# Substitutions in an antibody Fv against a TldD/PmbA family protein

Target, a bacterial TldD/PmbA family protein (possibly one domain of it): MTALARNKINSLVRILKNKSSVEFKHDELYYQVFESSEGGYAINVYSSDARDEDGELIYSNMIDGGLCSGSARDAVTFML

Starting template, an antibody Fv with HC (VH) and LC (VL), each numbered sequentially: VH: QVQLVQSGAELKKPGSSVKVSCKASGYTFTSHGINWVKQAPGQGLEWIGRITPEIGEAHYNQDFKDKATLTVDKSTNTAYMELSSLRSEDTAVYYCARKIRPGGLDWGQGTLVTVSS VL: DIQMTQSPSTLSASVGDRVTITCKASENIYNRLSWYQQKPGKAPKLLIYGASNLQTGVPSRFSGSGSGTDFTLTISSLQPDDFATYYCGQAFTPSVTFGQGTKVEVK

A model of the two together, with the target as the first chain:
């Protein structure tokens, strides 16, 4: 297991905890992970990083998603 | 093209352990999570856990956390599941399956593990 | 964990019949539902993902519908190759769960 890959995940988890959301690219897919108003974390997965005029990822490009009641690390990793 | 090829059937005695292998080919091994699933004879599918090959970290079904250990070897593109302290109720076919996008599983051929005295 | 409940557990049908299998999730999983086919001695095979999207290579007589908690797999005209056990499954949450299965057998 590479230290670089683990360091990337550690950084994403830190951002999620500190900023309540994080976006990242993995295997040509675009992930958005954020604290849910219902508690826990929500995960949206997009086929493109295209954004609308308001700077939001385009809903019609969303191809997958999840919900995680566990840790921030679980939320970042379980859909990879 | 994409394949998950599992090791052969095992006949084990109670109290022993077994390590099942799952060799991946035809895709980037570190890009997809590897899940393990148990199917006891005549029964349904029960998820054991998942390993994230890029970082080697596993998450377990609570029912299997003291039974199964998941690992990967990135140099050989192989995932492993070790079952410890085997008992007769561990007799099952065990599958590895990769997460495919979006949201499905693509399965290996299965490994029969038989535990008998 | 999200529990998945399939019905019926066993279904007797003839070639040419329209077959409908249902799957109910204990919580809202939106459209994050997959269907699998399994024949004796073989691994499960993905049929449908995202509730309604047909996997490449799967015959068009298979279709999926539903969202939220209630989902349906339909085989429009049953063929001899379709006698098998069918499972629904979800990976919407970190714990993956499956329905108990529906065996489709010869009437």
């Amino acid at each position: 297991m590479t230290a670089l890959a683990r360091n990337k995940i550690n950084s994403l988890v830190r951002i999620l905890k500190n900023k309540s959301s994080v976006e990242f690219k993995h295997d040509e897919l675009y992930y958005q992970v954020f604290e849910s108003s219902e508690g826990g974390y929500a995960i949206n997965v997009y086929s493109s990083d295209a954004r609308d005029e308001d700077g939001e990822l385009i809903y019609s490009n969303m191809i997958d998603g999840g919900l995680c009641s566990g840790s921030a690390r679980d939320a970042v990793t379980f859909m990879l | 093209q994409v394949q998950l090829v599992q090791s052969g059937a095992e006949l084990k005695k109670p109290g022993s352990s077994v390590k099942v292998s799952c060799k991946a080919s035809g895709y980037t091994f570190t890009s997809h999570g590897i899940n393990w699933v148990k199917q006891a004879p005549g029964q349904g599918l029960e998820w054991i856990g998942r390993i994230t090959p890029e970082i080697g970290e596993a998450h377990y079904n609570q029912d299997f956390k003291d039974k199964a250990t998941l690992t990967v070897d990135k140099s050989t593109n192989t995932a492993y599941m070790e079952l410890s302290s085997l008992r007769s109720e561990d007799t099952a076919v065990y599958y590895c399956a990769r997460k495919i996008r979006p949201g499905g599983l693509d399965w290996g051929q299965g490994t029969l593990v038989t535990v008998s005295s | 964990d999200i529990q998945m409940t399939q019905s019926p557990s066993t279904l007797s049908a003839s070639v040419g019949d329209r077959v409908t299998i249902t799957c109910k999730a204990s919580e809202n999983i939106y459209n994050r539902l997959s269907w699998y086919q399994q024949k004796p001695g073989k691994a499960p095979k993905l049929l449908i993902y995202g509730a309604s999207n047909l996997q490449t290579g799967v015959p068009s007589r298979f279709s999926g519908s539903g969202s939220g908690t209630d989902f349906t797999l339909t085989i429009s005209s049953l063929q001899p190759d379709d006698f098998a056990t069918y499972y629904c499954g979800q990976a919407f949450t970190p714990s993956v769960t499956f329905g108990q299965g529906t065996k489709v057998e010869v009437k």

Nothing here has been measured in a lab: the structures are computed, and each effect is called from a structure prediction model's interface score.

## HC CDR3 and LC CDR3

The first variant is HC Pro102Phe + HC Gly103Leu + LC Thr93His. Its engagement with the target likely fades, and by a lot, so the template stays. In the template, HC Pro102 rests against target Ile63, HC Gly103 sits near Asp64, and LC Thr93 lightly contacts Leu67 and Phe78. The model finds no binding arrangement it trusts for the variant. One possible reason is that Gly is unusually flexible, so any side chain at HC 103 may disturb the loop.

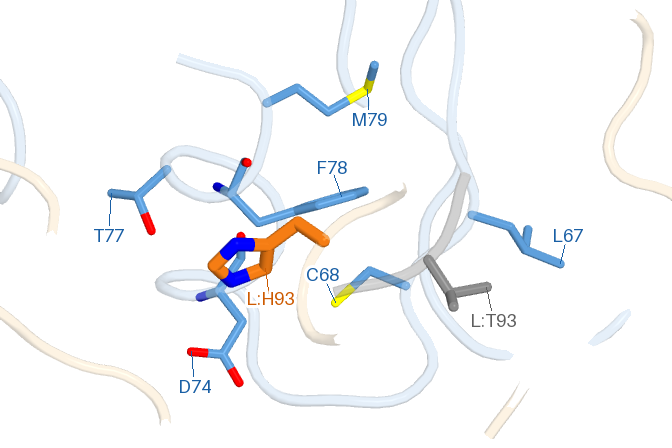
LC Thr93His near target Leu67, Phe78 and Met79, with the variant (orange) laid onto the earlier pose (old side chain gray, target residues blue). The close-ups each come from a single predicted structure, whose polar contacts are dashed; the discussion ignores those that don't recur across predictions.

## HC CDR1 and CDR2, with LC CDR1

Next comes HC Gly33Phe + HC Arg50Ser. Under this pair, the interface with the target is predicted to become far weaker, and the template is unchanged. HC Gly33 (CDR1) shares a backbone-to-backbone H-bond with target Leu80, while HC Arg50 (CDR2) lies against Phe78. With both replaced, the predicted pose is unreliable. Phe is probably too bulky where Gly has no side chain at all, though Ser50 may also contribute.

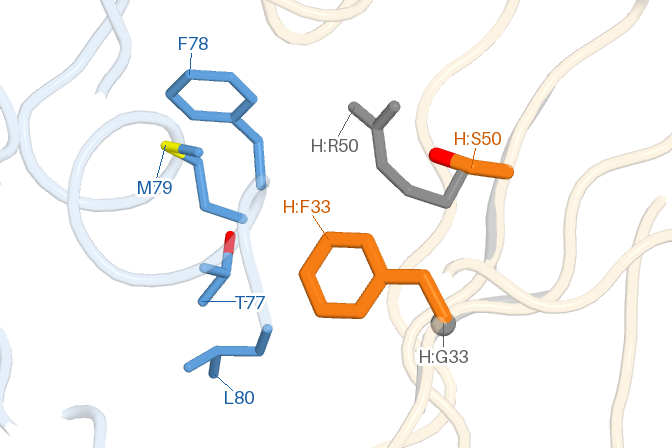
HC Gly33Phe + HC Arg50Ser beside target Thr77, Phe78, Met79 and Leu80, laid onto the earlier pose.

Then HC Gly56Asp + HC Glu57Val + LC Arg32Lys. This variant's grip on the target is predicted to be about as tight as before, so it isn't carried forward. HC Glu57 gives up its salt bridge with target Arg73, and Val57 only grazes Met1. LC Lys32 stays against Asp64 and also reaches Gly65, but without Arg's salt bridge and H-bond. HC 56 stays marginal. Lys keeps the positive charge near Asp64, which may help explain the small effect.

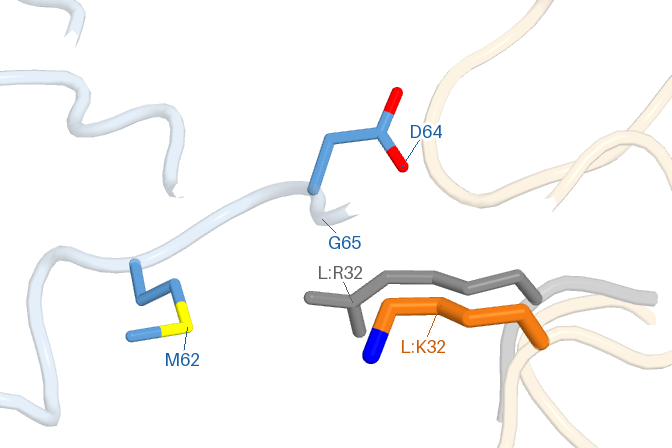
LC Arg32Lys facing target Met62, Asp64 and Gly65.

HC Ser31Gly + HC Gly56Leu + LC Thr93Ala follows. The variant's engagement with the target likely fades badly, and the template stays put. Ser31 (CDR1) makes a backbone H-bond to target His26 and touches Asp27; Gly31 keeps only a slight contact with Asp27. HC Gly33 also loses its H-bond to Leu80. Yet HC Arg101 gains a salt bridge with Asp64, and Leu56 and Ala93 sit much as their predecessors did. The contacts don't account for so large a drop.

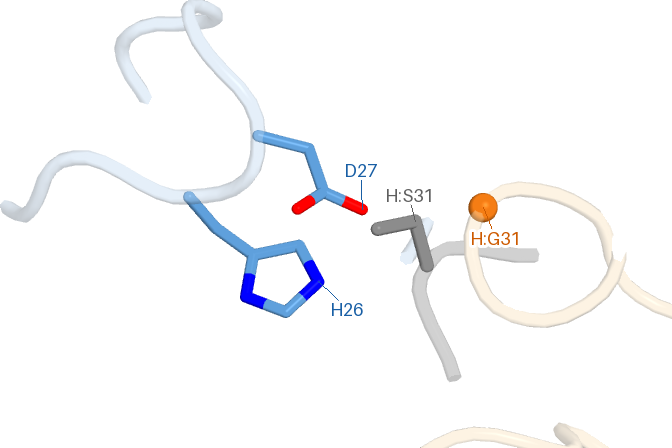
HC Ser31Gly near target His26 and Asp27.

## LC CDR3, HC CDR2 and HC CDR3

HC Glu54Ile + LC Pro94Asp is the next variant. With these two, the interface with the target is predicted to become stronger, and both enter the template. HC Ile54 keeps Glu54's contact with target Ala5. LC Asp94 still touches Cys68 and Phe78, and adds a backbone-to-backbone H-bond with Leu67 and a side-chain H-bond to the backbone of Ser69. Those extra polar contacts may help, but the two substitutions aren't separated.

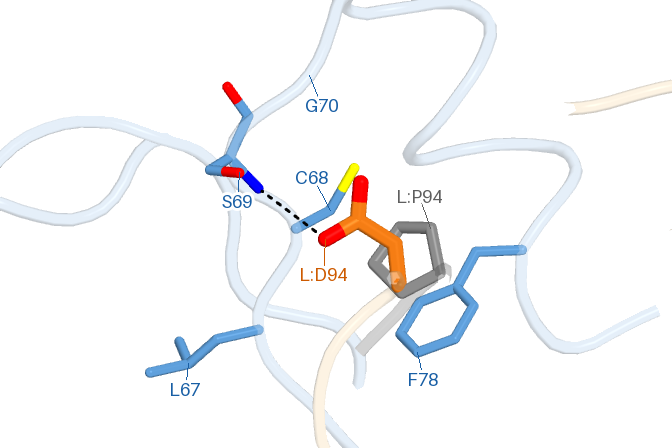
LC Pro94Asp among target Leu67, Cys68, Ser69, Gly70 and Phe78.

On that new template, HC Gly103Ser + LC Thr93Ile is tried. The variant's grip on the target is predicted to be much looser than before, and neither change is kept. HC Ser103 loses Gly's faint contact with target Asp64, while LC Ile93 gains a fuller one with Leu67. The added greasy contact evidently doesn't rescue the variant, and the contacts leave the size of the loss unexplained.

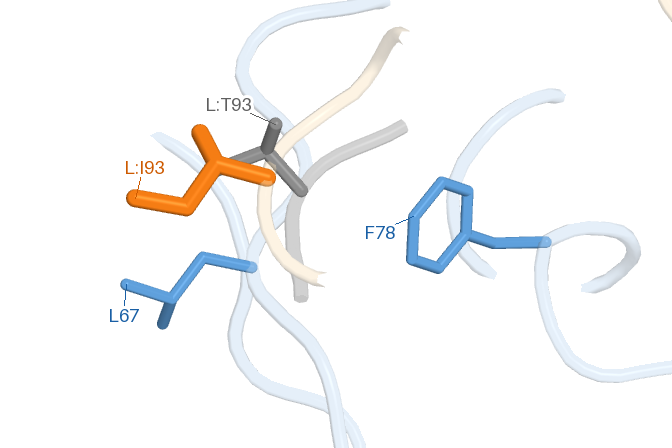
LC Thr93Ile next to target Leu67 and Phe78.

HC Arg101Pro + HC Pro102Ala + LC Ala91Asn comes next. Its engagement with the target likely fades, though less drastically, and the template holds. HC Arg101 reaches target Leu29, H-bonds to Tyr31 and the backbone of Met79, and forms a salt bridge with Asp64; Pro101 retains only a glancing touch on Leu29. HC 102 shifts from Asp64 to Ile63, and LC 91 changes little. Losing Arg's charge opposite Asp64 is a plausible reason.

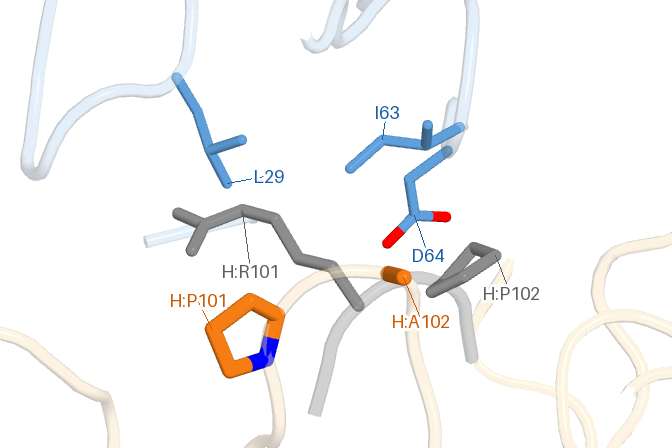
HC Arg101Pro + HC Pro102Ala around target Leu29, Ile63 and Asp64, with the old binder laid onto the new pose.

## HC CDR2 and the charged stretch of HC CDR3

Now HC Arg50Tyr + HC Ile54Glu + HC Lys99Arg. The interface with the target is predicted to become stronger with this trio, and all three join the template. HC Tyr50 still lies on target Phe78, now offering an aromatic ring. Glu54, restored from the starting design, contacts His26 but sits near the like-charged Asp27. Arg99 keeps Lys99's salt bridge with Asp64 and adds contact with Met79, which may help. No single substitution can be credited.

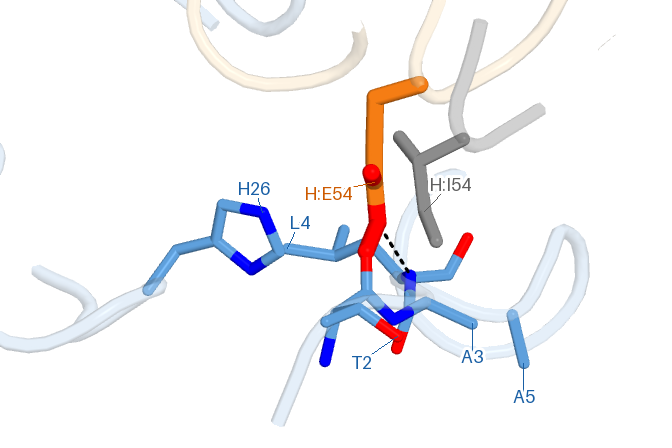
HC Ile54Glu near target Thr2, Ala5 and His26.

HC Ile55Ser + HC Arg101Tyr + LC Asp94Ile is tested on the updated template. The variant's grip on the target is predicted to be far looser than before, so none is adopted. HC Ile55 leans on target Thr77, HC Arg101 pairs with Asp64 and H-bonds to Tyr31, and LC Asp94 H-bonds around Leu67 and Ser69. The variant yields no dependable pose. Tyr101's lack of positive charge is one likely contributor among three.

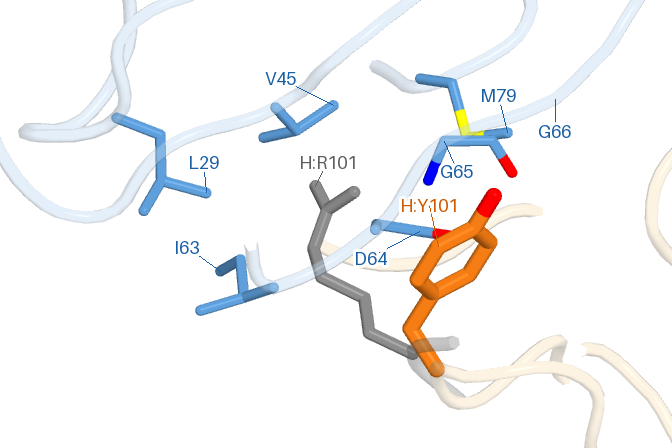
HC Arg101Tyr near target Leu29, Ile63, Asp64 and Met79, laid onto the earlier pose.

The next set is HC Tyr50Leu + HC Glu54Arg + HC Arg101Ser. The variant's engagement with the target likely fades sharply, and the template remains. HC Leu50 has only a weak contact with target Phe78. Arg54 swaps a like-charge clash for a salt bridge with Asp27, yet that doesn't compensate. Ser101 H-bonds to Asp64 but, being short and neutral, can't replace Arg's salt bridge, a probable part of the loss.

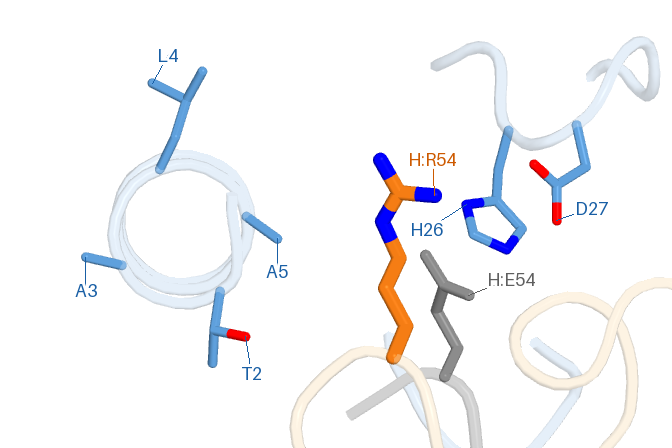
HC Glu54Arg near target Ala5, His26 and Asp27.

HC Glu54Asn + HC Glu57Trp + HC Arg101His follows. With these, the interface with the target is predicted to become much weaker; nothing carries over. HC Asn54 scarcely meets target His26. Trp57 lies on Arg73 and Thr77 but gives up Glu's salt bridge with Arg73. His101 still contacts Ile63 and Asp64, without the salt bridge or H-bonds. His is usually mostly uncharged, so it is probably a poorer partner for Asp64.

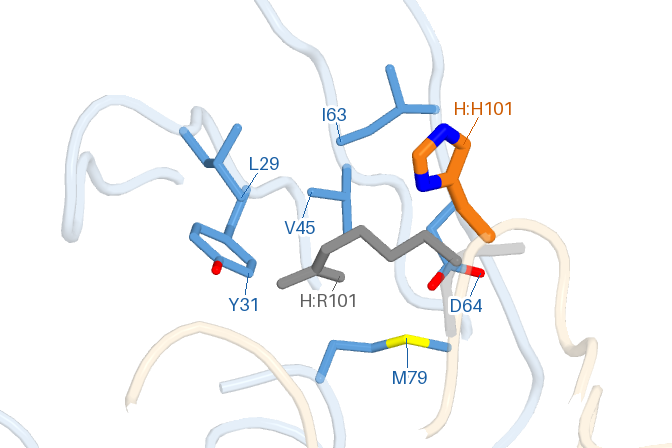
HC Arg101His among target Leu29, Tyr31, Ile63, Asp64 and Met79.

## HC CDR3 and CDR2 alongside the LC loops

Then HC Arg99Leu + LC Arg32Ser + LC Ala91Glu. This variant's grip on the target is predicted to be far looser than before, and the template stands. HC Arg99 pairs with target Asp64 and touches Met79; LC Arg32 lies loosely near Met62, Asp64 and Gly65; LC Ala91 skims Phe78. The model offers no credible pose. Removing two positive charges near Asp64 is a reasonable suspect, though Glu91 is not ruled out.

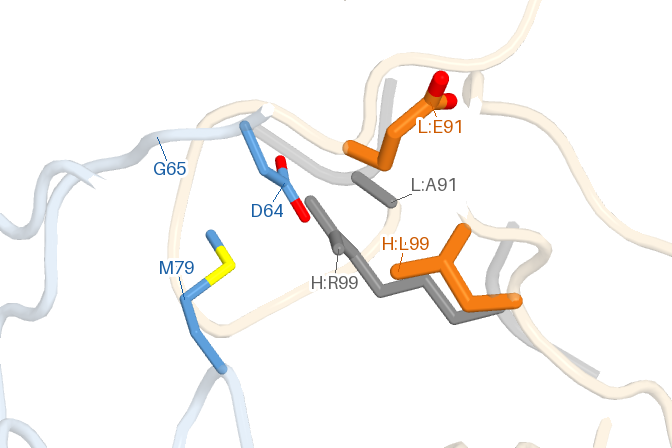
HC Arg99Leu + LC Ala91Glu near target Asp64, Gly65 and Met79, laid onto the earlier pose.

HC Thr52Ala + HC Glu54Asp + LC Asp94Ile is next. The variant's engagement with the target likely fades heavily, leaving the template as it was. HC Thr52 H-bonds to the backbone of target Thr77 and touches Leu80, HC Glu54 meets His26, and LC Asp94 holds its H-bonds at Leu67 and Ser69. No trustworthy pose emerges. Ala lacks the hydroxyl for Thr52's H-bond, a possible factor, but the three effects can't be separated.

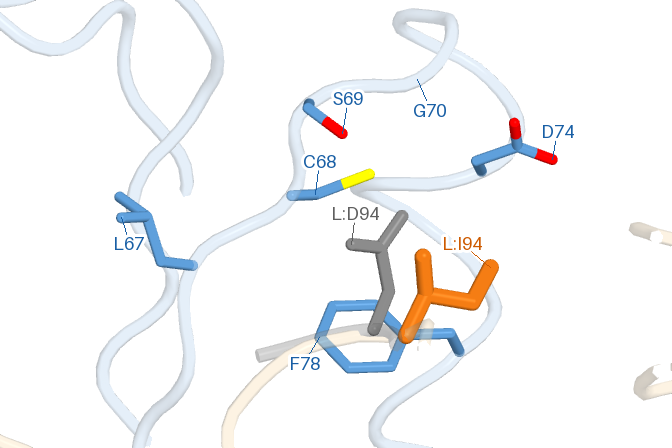
LC Asp94Ile among target Leu67, Cys68, Ser69 and Phe78.

HC Arg99His + LC Arg32Tyr comes after it. With this pair, the interface with the target is predicted to become far weaker, and the template is kept. HC Arg99 again loses its role opposite target Asp64 and Met79, and LC Arg32 its loose position by Asp64. The binding pose can't be relied on. As with Leu99, the loss of positive charge fits the result.

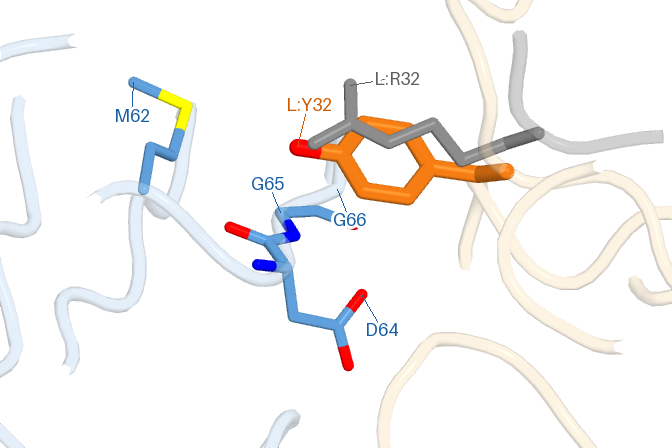
LC Arg32Tyr near target Met62, Asp64, Gly65 and Gly66.

## HC CDR1 and LC position 94

HC Gly33Asn + HC Ile100Arg + LC Asp94Pro is the last variant. Its grip on the target is predicted to be tighter than before, and all three substitutions are carried forward. HC Asn33's side chain H-bonds to the backbone of target Thr77, Phe78 and Leu80, where Gly had none to offer. HC Arg100 only skirts Asp64. LC Pro94, the starting residue, keeps Cys68 and Phe78 but drops Asp94's H-bonds. Asn33's polar side chain is the likeliest help, though it isn't isolated.

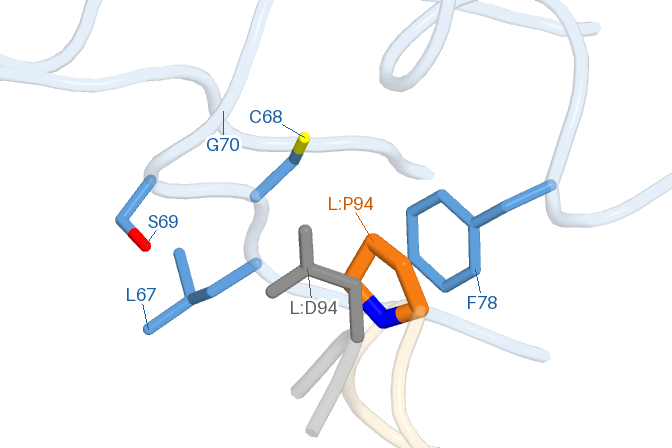
LC Asp94Pro beside target Leu67, Cys68, Ser69 and Phe78.

This last variant is the best design overall, with predicted binding far stronger than the start's. It differs from the start by HC Gly33Asn + HC Arg50Tyr + HC Lys99Arg + HC Ile100Arg.

Best design: VH: QVQLVQSGAELKKPGSSVKVSCKASGYTFTSHNINWVKQAPGQGLEWIGYITPEIGEAHYNQDFKDKATLTVDKSTNTAYMELSSLRSEDTAVYYCARRRRPGGLDWGQGTLVTVSS VL: DIQMTQSPSTLSASVGDRVTITCKASENIYNRLSWYQQKPGKAPKLLIYGASNLQTGVPSRFSGSGSGTDFTLTISSLQPDDFATYYCGQAFTPSVTFGQGTKVEVK

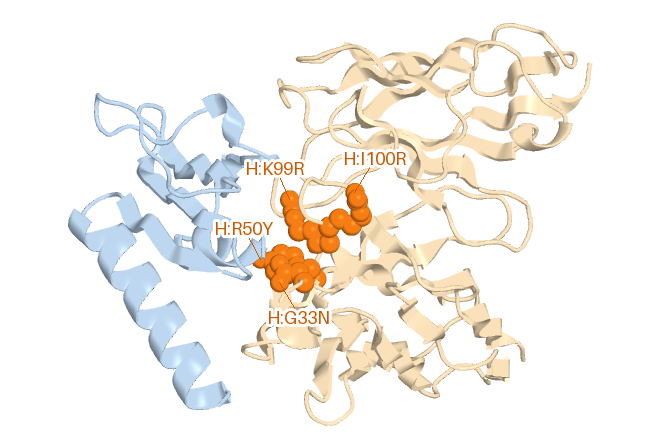
The whole final complex, target pale blue and binder pale orange, with side chains that differ from the start as orange spheres.

## What this target wants from a binder

The predictions favor positive charge in HC CDR3. Arg101 is the steadiest case: Pro, Tyr, Ser and His all appear in weaker variants, always with other changes. In the final model it pairs with target Asp27 rather than Asp64. At HC 99, Lys and Arg serve, while Leu and His accompany large losses. LC 32 tolerates Lys for Arg; Ser and Tyr fare badly, but only alongside changes at HC 99.

Near target Thr77 to Leu80, the predictions favor a small or polar residue at HC 33 (Gly or Asn, not Phe) and Tyr or Arg over Ser or Leu at HC 50. Gly is the safer choice at HC 103 and Thr at LC 93, since every replacement tried there sits in a much weaker variant.

Some positions are more forgiving. HC 54 accepts Glu or Ile, and LC 94 accepts Pro or Asp, but Ile at LC 94 is best avoided. The salt bridge from HC Glu57 to target Arg73 looks dispensable, as Val57 appears in a variant that holds steady. LC Phe92, which lies along target Gly65 to Leu67, is never varied, so its importance remains untested.